# An antibody Fv against the helix and strand of a DUF4325 domain

The surface covered by the binder consisted of a helix, a neighbouring strand and the adjoining loops of a bacterial DUF4325 domain-containing protein. It combined hydrophobic side chains, exposed strand backbone and several glutamates.

Target sequence: MTFFALKEFGSVLTGREYGKTIYGTLAEKLVHPAGLDFEGVESMGSSFGDEIVIPIARDQGNKIVVRNANQVITSCLMDIAEENQISIEIELRH

Starting Fv: VH: QVQLVESGGGVVQPGGSLRLSCAASGFEFNDDTLHWVRQVPGKGLEWVAIIYSKGLFFYYADSVQGRFTISRDNSKKTLFLRMNSLRAEDTAVYYCAKTDEDLNPFAYWGQGTLVTVSS VL: DIQMTQSPSTLSASVGDRVTITCRASQGNIDGFAWYQQKPGKAPKLLIYKASTLASGVPSRFSGSGSGTEFTLTITSLQPEDFATYYCQQSDLEITFGQGTKVEIK

Predicted complex (target, then binder):
């Protein structure tokens, strides 16, 4: 499984259009199954998260693994999972 | 009356596998977050894993990450723990537990089921 | 990440004594702090949650207090049924228990 570091795009990740842009960048490099690494990310907006998490999960059986999510990020991910019927596993600090 | 009943414990060799079950009754199973907690006989408590009410959000303690899988079947009101690549340090009594409310930690516990990993 | 340190590890006391157990967290978590009692061969029993709220059916001789990183469980008049092991617990992403305090008869 390949993990993509989101800290490369900032510590505060918000905005749907920014999410679409970042997903476009990641899509060229995606090898499934893919995961996300939130080390160095302090917060994430639900619109940004939707545009990253949903399309990745849809291409790998509606599931995704994430690493290093703090409490704020984890809360956001839980909402995305339940609203979109996506299974999210969090790997606590690695 | 809330009731949690664990089963599936036993003796296995290192590297072996087991599946634990927790049968639940007396509450709205589909509304509750569920946990596994373990205790080496004569020692302290260690949290193992959590799964949220829809079974879509779950995570593990570092000590079991990658070896254990938590799941639930809400139609059967049953919580599961599949344990693979078992090690001697996994020898413990395994409890299923639930919270009473969001801020209540483990208000309800099962009786536990013993897992012994011995060569 | 969050470490829970209980003191003492073992405590010898007599019926009627006032007993205090301390738990220190490496980081603060006021809303998720709890205390449990466990007797041999039984599952833990919730005593205190939200640091100071008494769980249903727990005798009033038990009380919890604390803030920040330091929390206490107090038994104001120890009874024979109170000889047990006590655990503190914090709730963050990762749930962590203290190592336990065994309260023994003197």
């Amino acid at each position: 499984m390949t993990f993509f570091a989101l800290k490369e795009f900032g510590s505060v990740l918000t905005g749907r259009e920014y999410g679409k842009t970042i997903y476009g960048t990641l899509a060229e490099k995606l090898v499934h199954p893919a995961g996300l690494d939130f080390e160095g990310v302090e917060s994430m907006g639900s619109s940004f998260g939707d545009e990253i998490v949903i399309p990745i999960a849809r291409d790998q059986g509606n599931k995704i693994v994430v690493r290093n999510a703090n409490q704020v990020i984890t809360s956001c991910l839980m909402d995305i999972a339940e609203e979109n019927q996506i299974s999210i596993e969090i790997e606590l600090r690695h | 009356q809330v009731q949690l009943v664990e089963s599936g414990g036993g003796v296995v060799q290192p590297g072996g596998s087991l599946r634990l079950s927790c049968a639940a009754s007396g509450f709205e199973f589909n509304d509750d977050t569920l946990h596994w907690v373990r205790q080496v006989p004569g020692k302290g408590l260690e949290w193992v894993a959590i799964i949220y009410s829809k079974g879509l959000f779950f995570y593990y303690a570092d000590s079991v990450q990658g070896r254990f899988t938590i799941s639930r079947d809400n139609s059967k009101k049953t919580l599961f723990l599949r344990m693979n690549s078992l090690r001697a340090e996994d020898t413990a009594v395994y409890y299923c537990a639930k919270t009473d409310e969001d801020l209540n930690p483990f208000a309800y516990w099962g009786q536990g089921t013993l897992v012994t990993v011995s060569s | 990440d969050i470490q829970m340190t209980q003191s003492p590890s073992t405590l010898s006391a007599s019926v009627g004594d006032r007993v205090t157990i301390t738990c220190r967290a490496s980081q603060g978590n006021i809303d998720g702090f709890a205390w449990y009692q466990q007797k041999p061969g039984k599952a833990p029993k919730l005593l205190i949650y939200k640091a100071s709220t008494l769980a249903s059916g727990v005798p009033s001789r038990f009380s919890g207090s604390g803030s920040g990183t330091e929390f206490t469980l107090t038994i104001t008049s120890l009874q024979p049924e109170d000889f047990a092991t006590y655990y503190c617990q914090q709730s963050d992403l990762e749930i962590t228990f203290g190592q336990g305090t065994k309260v023994e008869i003197k």

All structures and binding effects described here came from computation, not measurement. Binder residues carry the prefix H: or L: for the heavy or light chain, and target residues have no prefix. Numbering runs sequentially along each chain rather than following an antibody scheme.

In the starting model, CDR-H2 ran alongside the target strand, with backbone hydrogen bonds from H:Leu56 to Ile88 and from H:Phe58 to Ile88 and Ile90. H:Phe57 lay between the strand and the helix bearing Thr74, Leu77 and Met78. CDR-L3 covered the area around Gln71 and Leu92, and framework residues met Glu89, Glu91 and Leu92. Each variant added one swap to the baseline, the best design up to that point, and was compared with it.

## CDR-H2 and CDR-L3 along the helix

Binding was evaluated for H:Y52K in CDR-H2, which was predicted to help. The tyrosine had rested against Met78, and the lysine kept that contact, while H:Gln65 lost touch with Glu91. Lysine can lay its hydrocarbon stem against a methionine, and its charge may have suited nearby Glu82, although no salt bridge appeared to confirm this. The variant became the baseline.

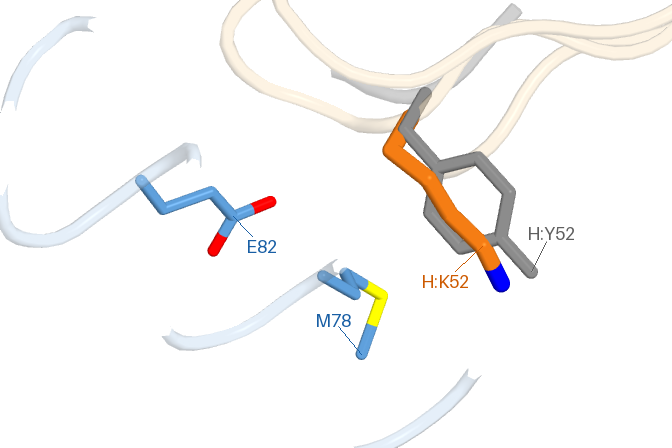
H:Y52K beside Met78 and Glu82, with the old side chain in gray, the new one in orange and target residues in blue. Dashes in these pictures mark polar contacts in a single prediction; the discussion ignores those that don't recur across predictions.

In our computational screen, L:L93Q in CDR-L3 was predicted to weaken binding severely. The leucine had nestled among Asn70, Gln71, Thr74 and Leu92, whereas the glutamine variant could not be placed reliably on the target. Burying an amide is costly without hydrogen-bond partners, which may explain the loss. The swap was dropped.

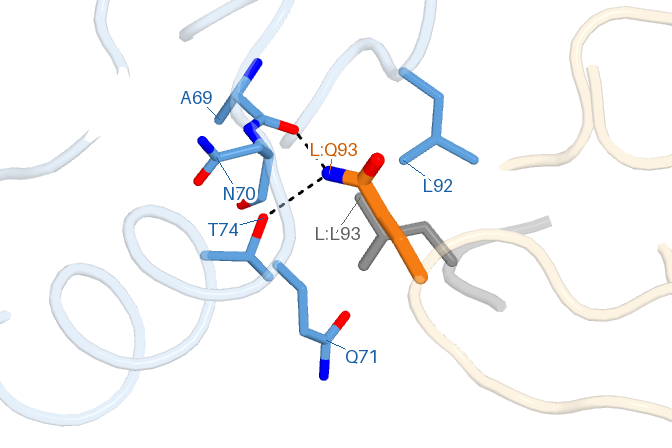
L:L93Q with Asn70, Gln71, Thr74 and Leu92.

Swapped into the baseline, H:L56I greatly impaired modelled binding and was set aside. H:Leu56 had touched Ala81, Gln85, Ile86 and Ser87 while its backbone bonded to Ile88. With isoleucine, no dependable binding mode emerged. The two side chains are isomers, so shape was the likely issue: isoleucine branches at the beta carbon, right beside the backbone that paired with the target.

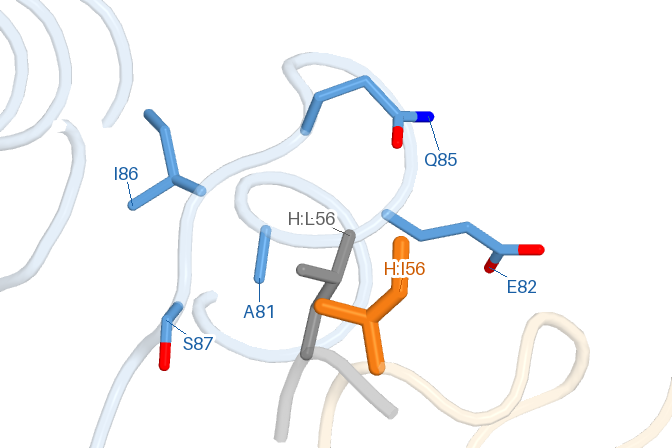
H:L56I with Ala81, Gln85, Ile86 and Ser87.

We evaluated H:S53Y, also in CDR-H2, which was predicted to hurt binding. The serine had only grazed Glu82. The tyrosine lay against both Met78 and Glu82, but neighbouring H:Lys54 lost its own contact with Glu82. The ring may have displaced a favorable approach between opposite charges, so the added contact brought no benefit. Serine stayed.

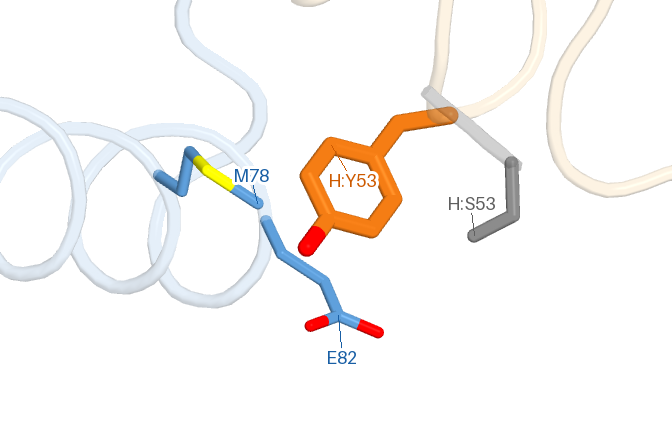
H:S53Y with Met78 and Glu82.

## Around the two ends of the strand

The screen predicted much weaker binding for H:Y59R in CDR-H2. The tyrosine had covered Ile90 and Leu92, and the arginine left the position of the Fv uncertain. A flexible, charged side chain was probably a poor replacement for a broad ring over these hydrophobic residues. The baseline was unchanged.

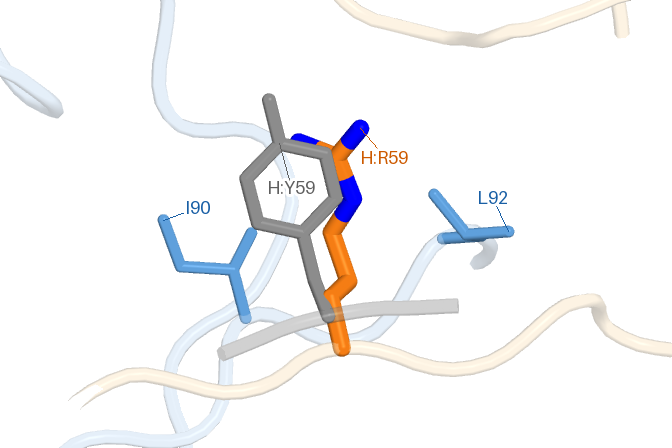
H:Y59R with Ile90 and Leu92.

Introduced into the baseline, H:L56T sharply reduced predicted binding and was discarded. The leucine's contacts with Ala81 and the stretch from Gln85 to Ser87 gave way to an unresolved complex. Threonine shares isoleucine's beta branch and is also shorter and more polar, so both its shape and its chemistry may have counted against it.

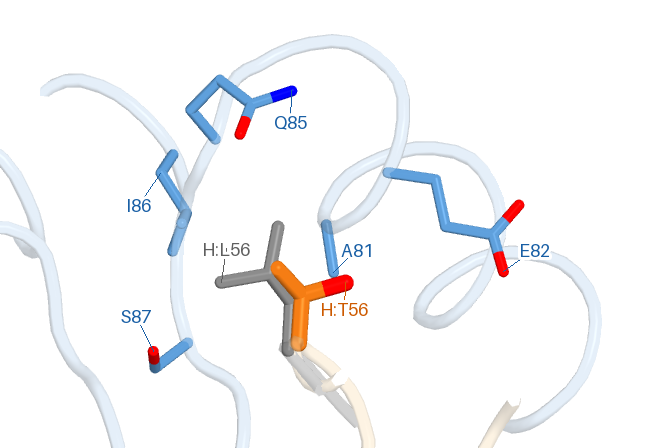
H:L56T with Ala81, Gln85, Ile86 and Ser87.

Binding was evaluated for L:L93F, which was expected to do considerable harm. Phenylalanine preserved the hydrophobic character of the leucine, yet the model found no trustworthy arrangement for the complex. The space bounded by Asn70, Gln71, Thr74 and Leu92 may have been too confined for a rigid ring. Leucine was retained.

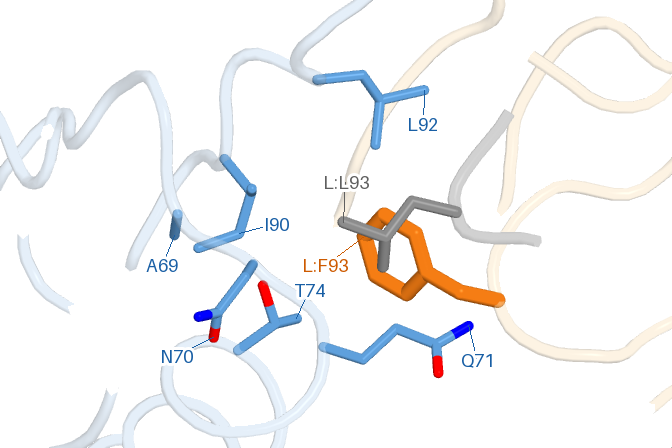
L:L93F with Asn70, Gln71, Thr74, Ile90 and Leu92.

## The light-chain rim and the paired backbone

In the screen, L:D31N in CDR-L1 was predicted to leave binding essentially unchanged. The aspartate had brushed Gln71, and the asparagine made no consistent contact with the target. The negative charge at this peripheral position apparently mattered little, and the swap was not carried forward.

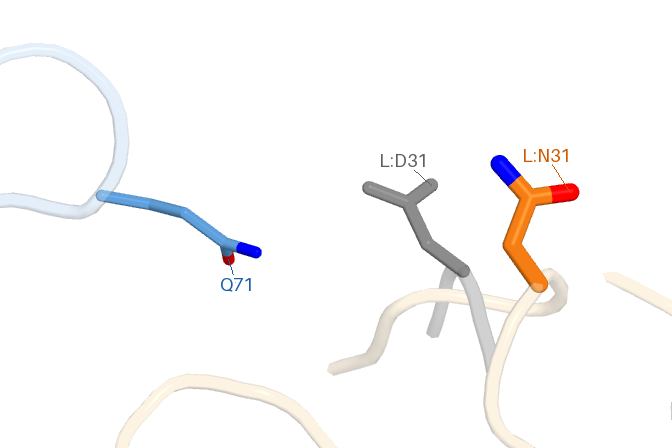
L:D31N near Gln71.

Placed in the baseline, H:F58N in CDR-H2 caused a large fall in computed binding. The phenylalanine had leaned on Glu89 while its backbone bonded to Ile88 and Ile90. Asparagine offers the same backbone groups, but the variant had no well-defined placement. This suggested that the ring helped to support or shield the strand pairing in a way that a small polar side chain could not. The swap was rejected.

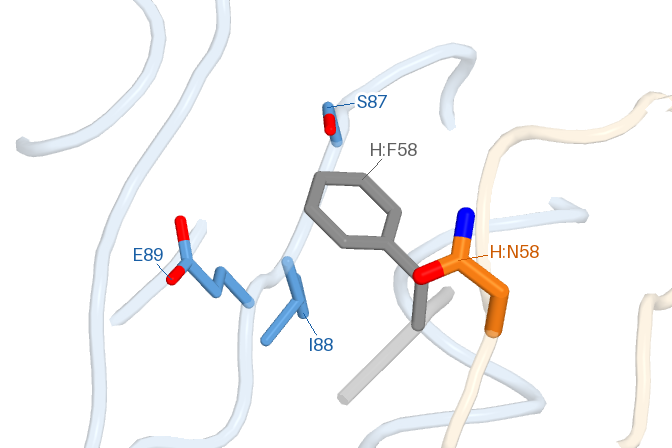
H:F58N with Ser87, Ile88 and Glu89.

We evaluated H:L56R, which was predicted to hurt binding badly and was not kept. The leucine's fit against Ala81, Gln85, Ile86 and Ser87 had no reliable counterpart in the arginine model. Arginine has no beta branch, so a different explanation was needed. Its charged tip probably suited this niche poorly, even with Glu82 close by.

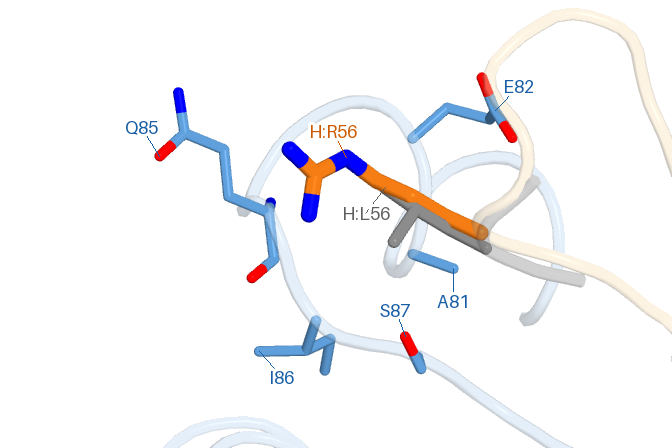
H:L56R with Ala81, Glu82, Gln85, Ile86 and Ser87.

Our screen predicted weaker binding for H:F58L, though the drop was smaller than with asparagine. Again the complex could not be modelled with confidence, leaving the fate of the Glu89 contact and the backbone bonds unknown. Hydrophobicity seemed to supply only part of what the position needed, and a flat aromatic face may have supplied the rest. Phenylalanine stayed in the baseline.

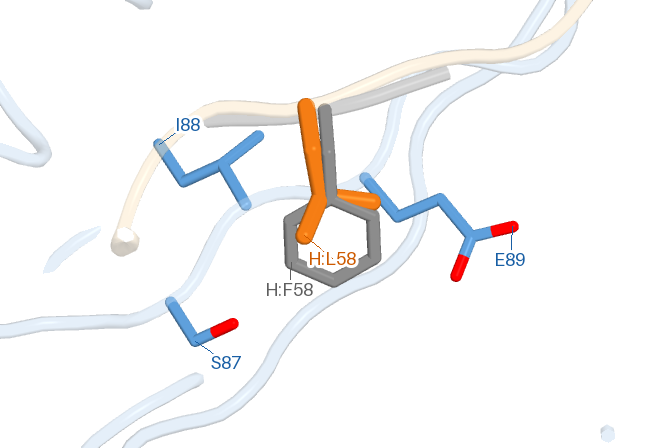
H:F58L with Ser87, Ile88 and Glu89.

Swapped into the baseline, H:L56F made little difference to predicted binding. The phenylalanine kept the leucine's contacts and the backbone bond to Ile88, and added a contact and a backbone hydrogen bond to Glu82. That glutamate also gained a contact with H:Lys52 and hydrogen bonds with H:Ser53 and the H:Lys54 backbone. Why these additions brought no gain was unclear, and the swap was not adopted. Taken together, the variants here suggested a preference for a nonpolar side chain without a beta branch.

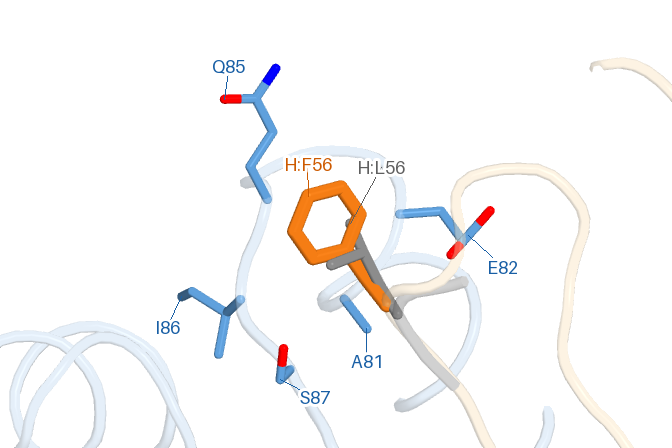
H:L56F with Ala81, Glu82, Gln85, Ile86 and Ser87.

## The patch around Gln71 and Leu92

Binding was evaluated for L:L93T, which was predicted to weaken it greatly. The model could not settle on a docked position, so the swap was dropped. Short, polar and beta-branched, threonine probably could not fill the space that leucine had occupied between Gln71, Thr74 and Leu92.

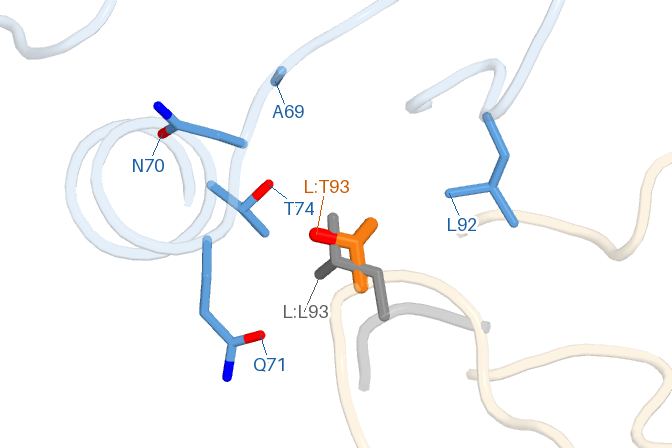
L:L93T with Asn70, Gln71, Thr74 and Leu92.

In the computational screen, L:L93M left predicted binding about where it had been. Methionine maintained the contacts with Gln71, Thr74 and Leu92 and gave up the one with Asn70. Unlike glutamine, threonine or phenylalanine, it is both nonpolar and pliable, which may have let it stand in for leucine. With no gain, the baseline kept leucine.

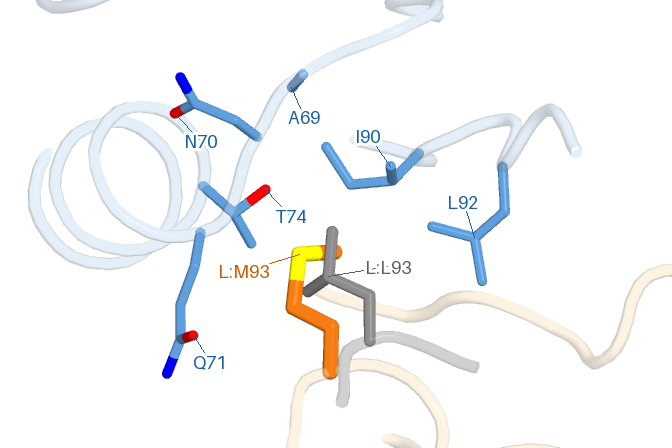
L:L93M with Asn70, Gln71, Thr74, Ile90 and Leu92.

Introduced into the baseline, H:Y59L strongly impaired modelled binding and was discarded. Leucine might seem a natural partner for Ile90 and Leu92, which the tyrosine had covered, but the variant yielded no credible complex. Since arginine had fared similarly, the position appeared to depend on tyrosine's shape or reach. Neither variant separated the role of the ring from that of the hydroxyl.

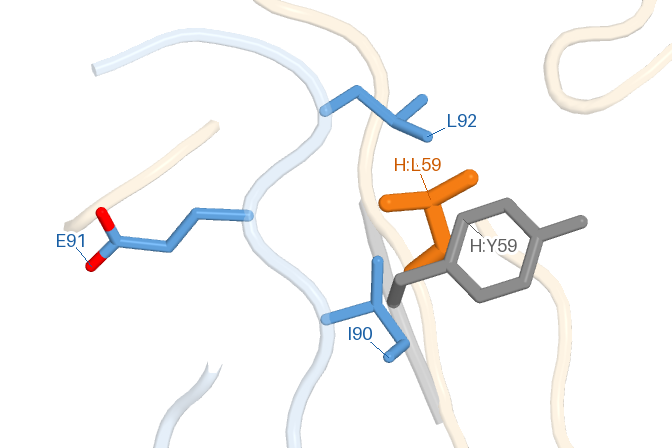
H:Y59L, laid onto the earlier design's pose, with Ile90, Glu91 and Leu92.

We evaluated L:D92S in CDR-L3, which was predicted neither to help nor to hurt appreciably. Aspartate and serine each made only glancing contact with Gln71. As in CDR-L1, removing a negative charge at this rim seemed to matter little, even directly beside the sensitive L:Leu93. The swap was not carried forward.

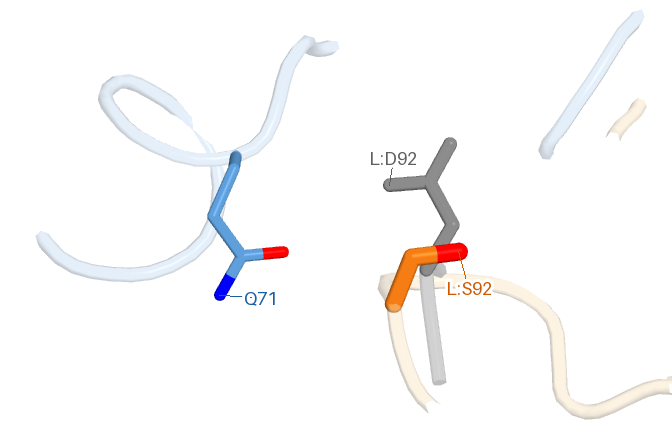
L:D92S near Gln71.

## The middle of the CDR-H2 strand

In our screen, H:F57L was predicted to strengthen binding. The phenylalanine had reached Thr74, Leu77 and Met78 on the helix and Ile88 and Ile90 on the strand. Leucine kept all of these except Ile88, and H:Leu56 lost its contact with Ser87. The contacts alone did not explain the improvement, although a smaller aliphatic side chain may have fitted this hydrophobic groove with less strain. The variant, which also carried H:Y52K, became the baseline.

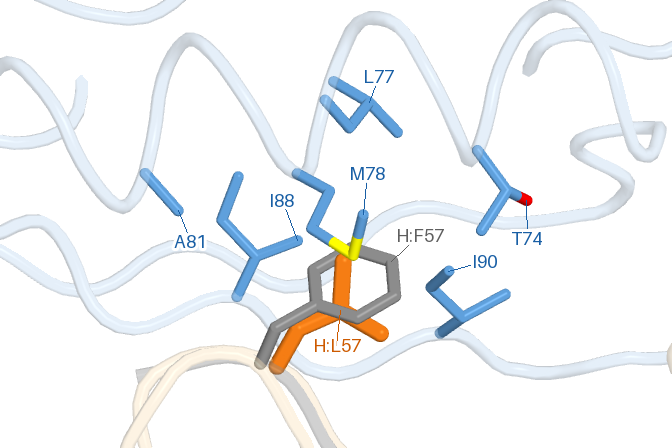
H:F57L with Thr74, Leu77, Met78, Ile88 and Ile90.

Swapped into that baseline, H:F58W boosted predicted binding and was kept. Tryptophan preserved the backbone bonds to Ile88 and Ile90 and the contact with Glu89. It also spread over Lys63, Ser87 and Ile88 and formed a hydrogen bond to Glu89. Nearby, H:Leu56 gained contact with Glu82, while H:Leu57 met Ile88 and left Thr74. A larger ring bearing a hydrogen-bond donor plausibly suited this polar face of the strand, consistent with the losses predicted for leucine and asparagine.

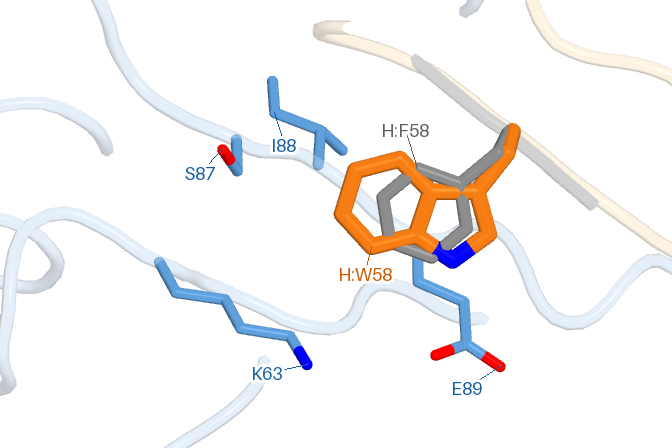
H:F58W with Lys63, Ser87, Ile88 and Glu89.

## The assembled interface

The best design combined H:Y52K, H:F57L and H:F58W. It was predicted to bind far better than the starting Fv, and its interface was modelled with confidence.

Final Fv: VH: QVQLVESGGGVVQPGGSLRLSCAASGFEFNDDTLHWVRQVPGKGLEWVAIIKSKGLLWYYADSVQGRFTISRDNSKKTLFLRMNSLRAEDTAVYYCAKTDEDLNPFAYWGQGTLVTVSS VL: DIQMTQSPSTLSASVGDRVTITCRASQGNIDGFAWYQQKPGKAPKLLIYKASTLASGVPSRFSGSGSGTEFTLTITSLQPEDFATYYCQQSDLEITFGQGTKVEIK

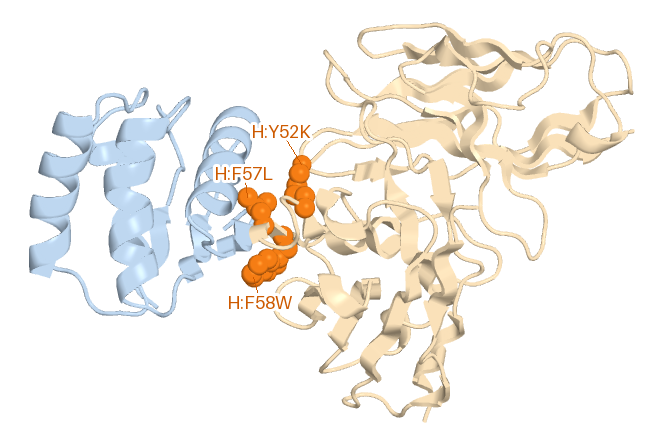
The whole final complex, with the target in pale blue, the binder in pale orange and the side chains changed by H:Y52K, H:F57L and H:F58W as orange spheres.

## What the predictions favored on this target

The predictions favored a CDR-H2 that paired its backbone with Ile88 and Ile90 and presented a distinct side chain at each step. H:56 suited leucine or phenylalanine near Ala81 and Gln85. H:57 preferred leucine to phenylalanine in the groove lined by Leu77, Met78, Ile88 and Ile90. H:58 favored a large aromatic over the strand, with tryptophan also hydrogen bonding to Glu89, and H:59 did best as tyrosine over Ile90 and Leu92. The other key position was L:93, where leucine or methionine fitted against Gln71, Thr74 and Leu92.

Around this core, the models favored lysine at H:52 against Met78 and a small serine at H:53, which hydrogen bonded to Glu82 in the final complex. H:Trp47 on Leu92, H:Tyr60 and H:Gln65 on Glu89, and a salt bridge from L:Glu94 to Arg93 completed the interface, though none of these positions was varied. The aspartates at L:31 and L:92 appeared dispensable.

The predictions argued against beta-branched or charged side chains at H:56, smaller nonaromatic ones at H:58, arginine or leucine at H:59, polar or aromatic ones at L:93, and a bulky ring at H:53. Throughout, a close match of shape and chemistry to each site was a better guide to predicted binding than simply adding contacts.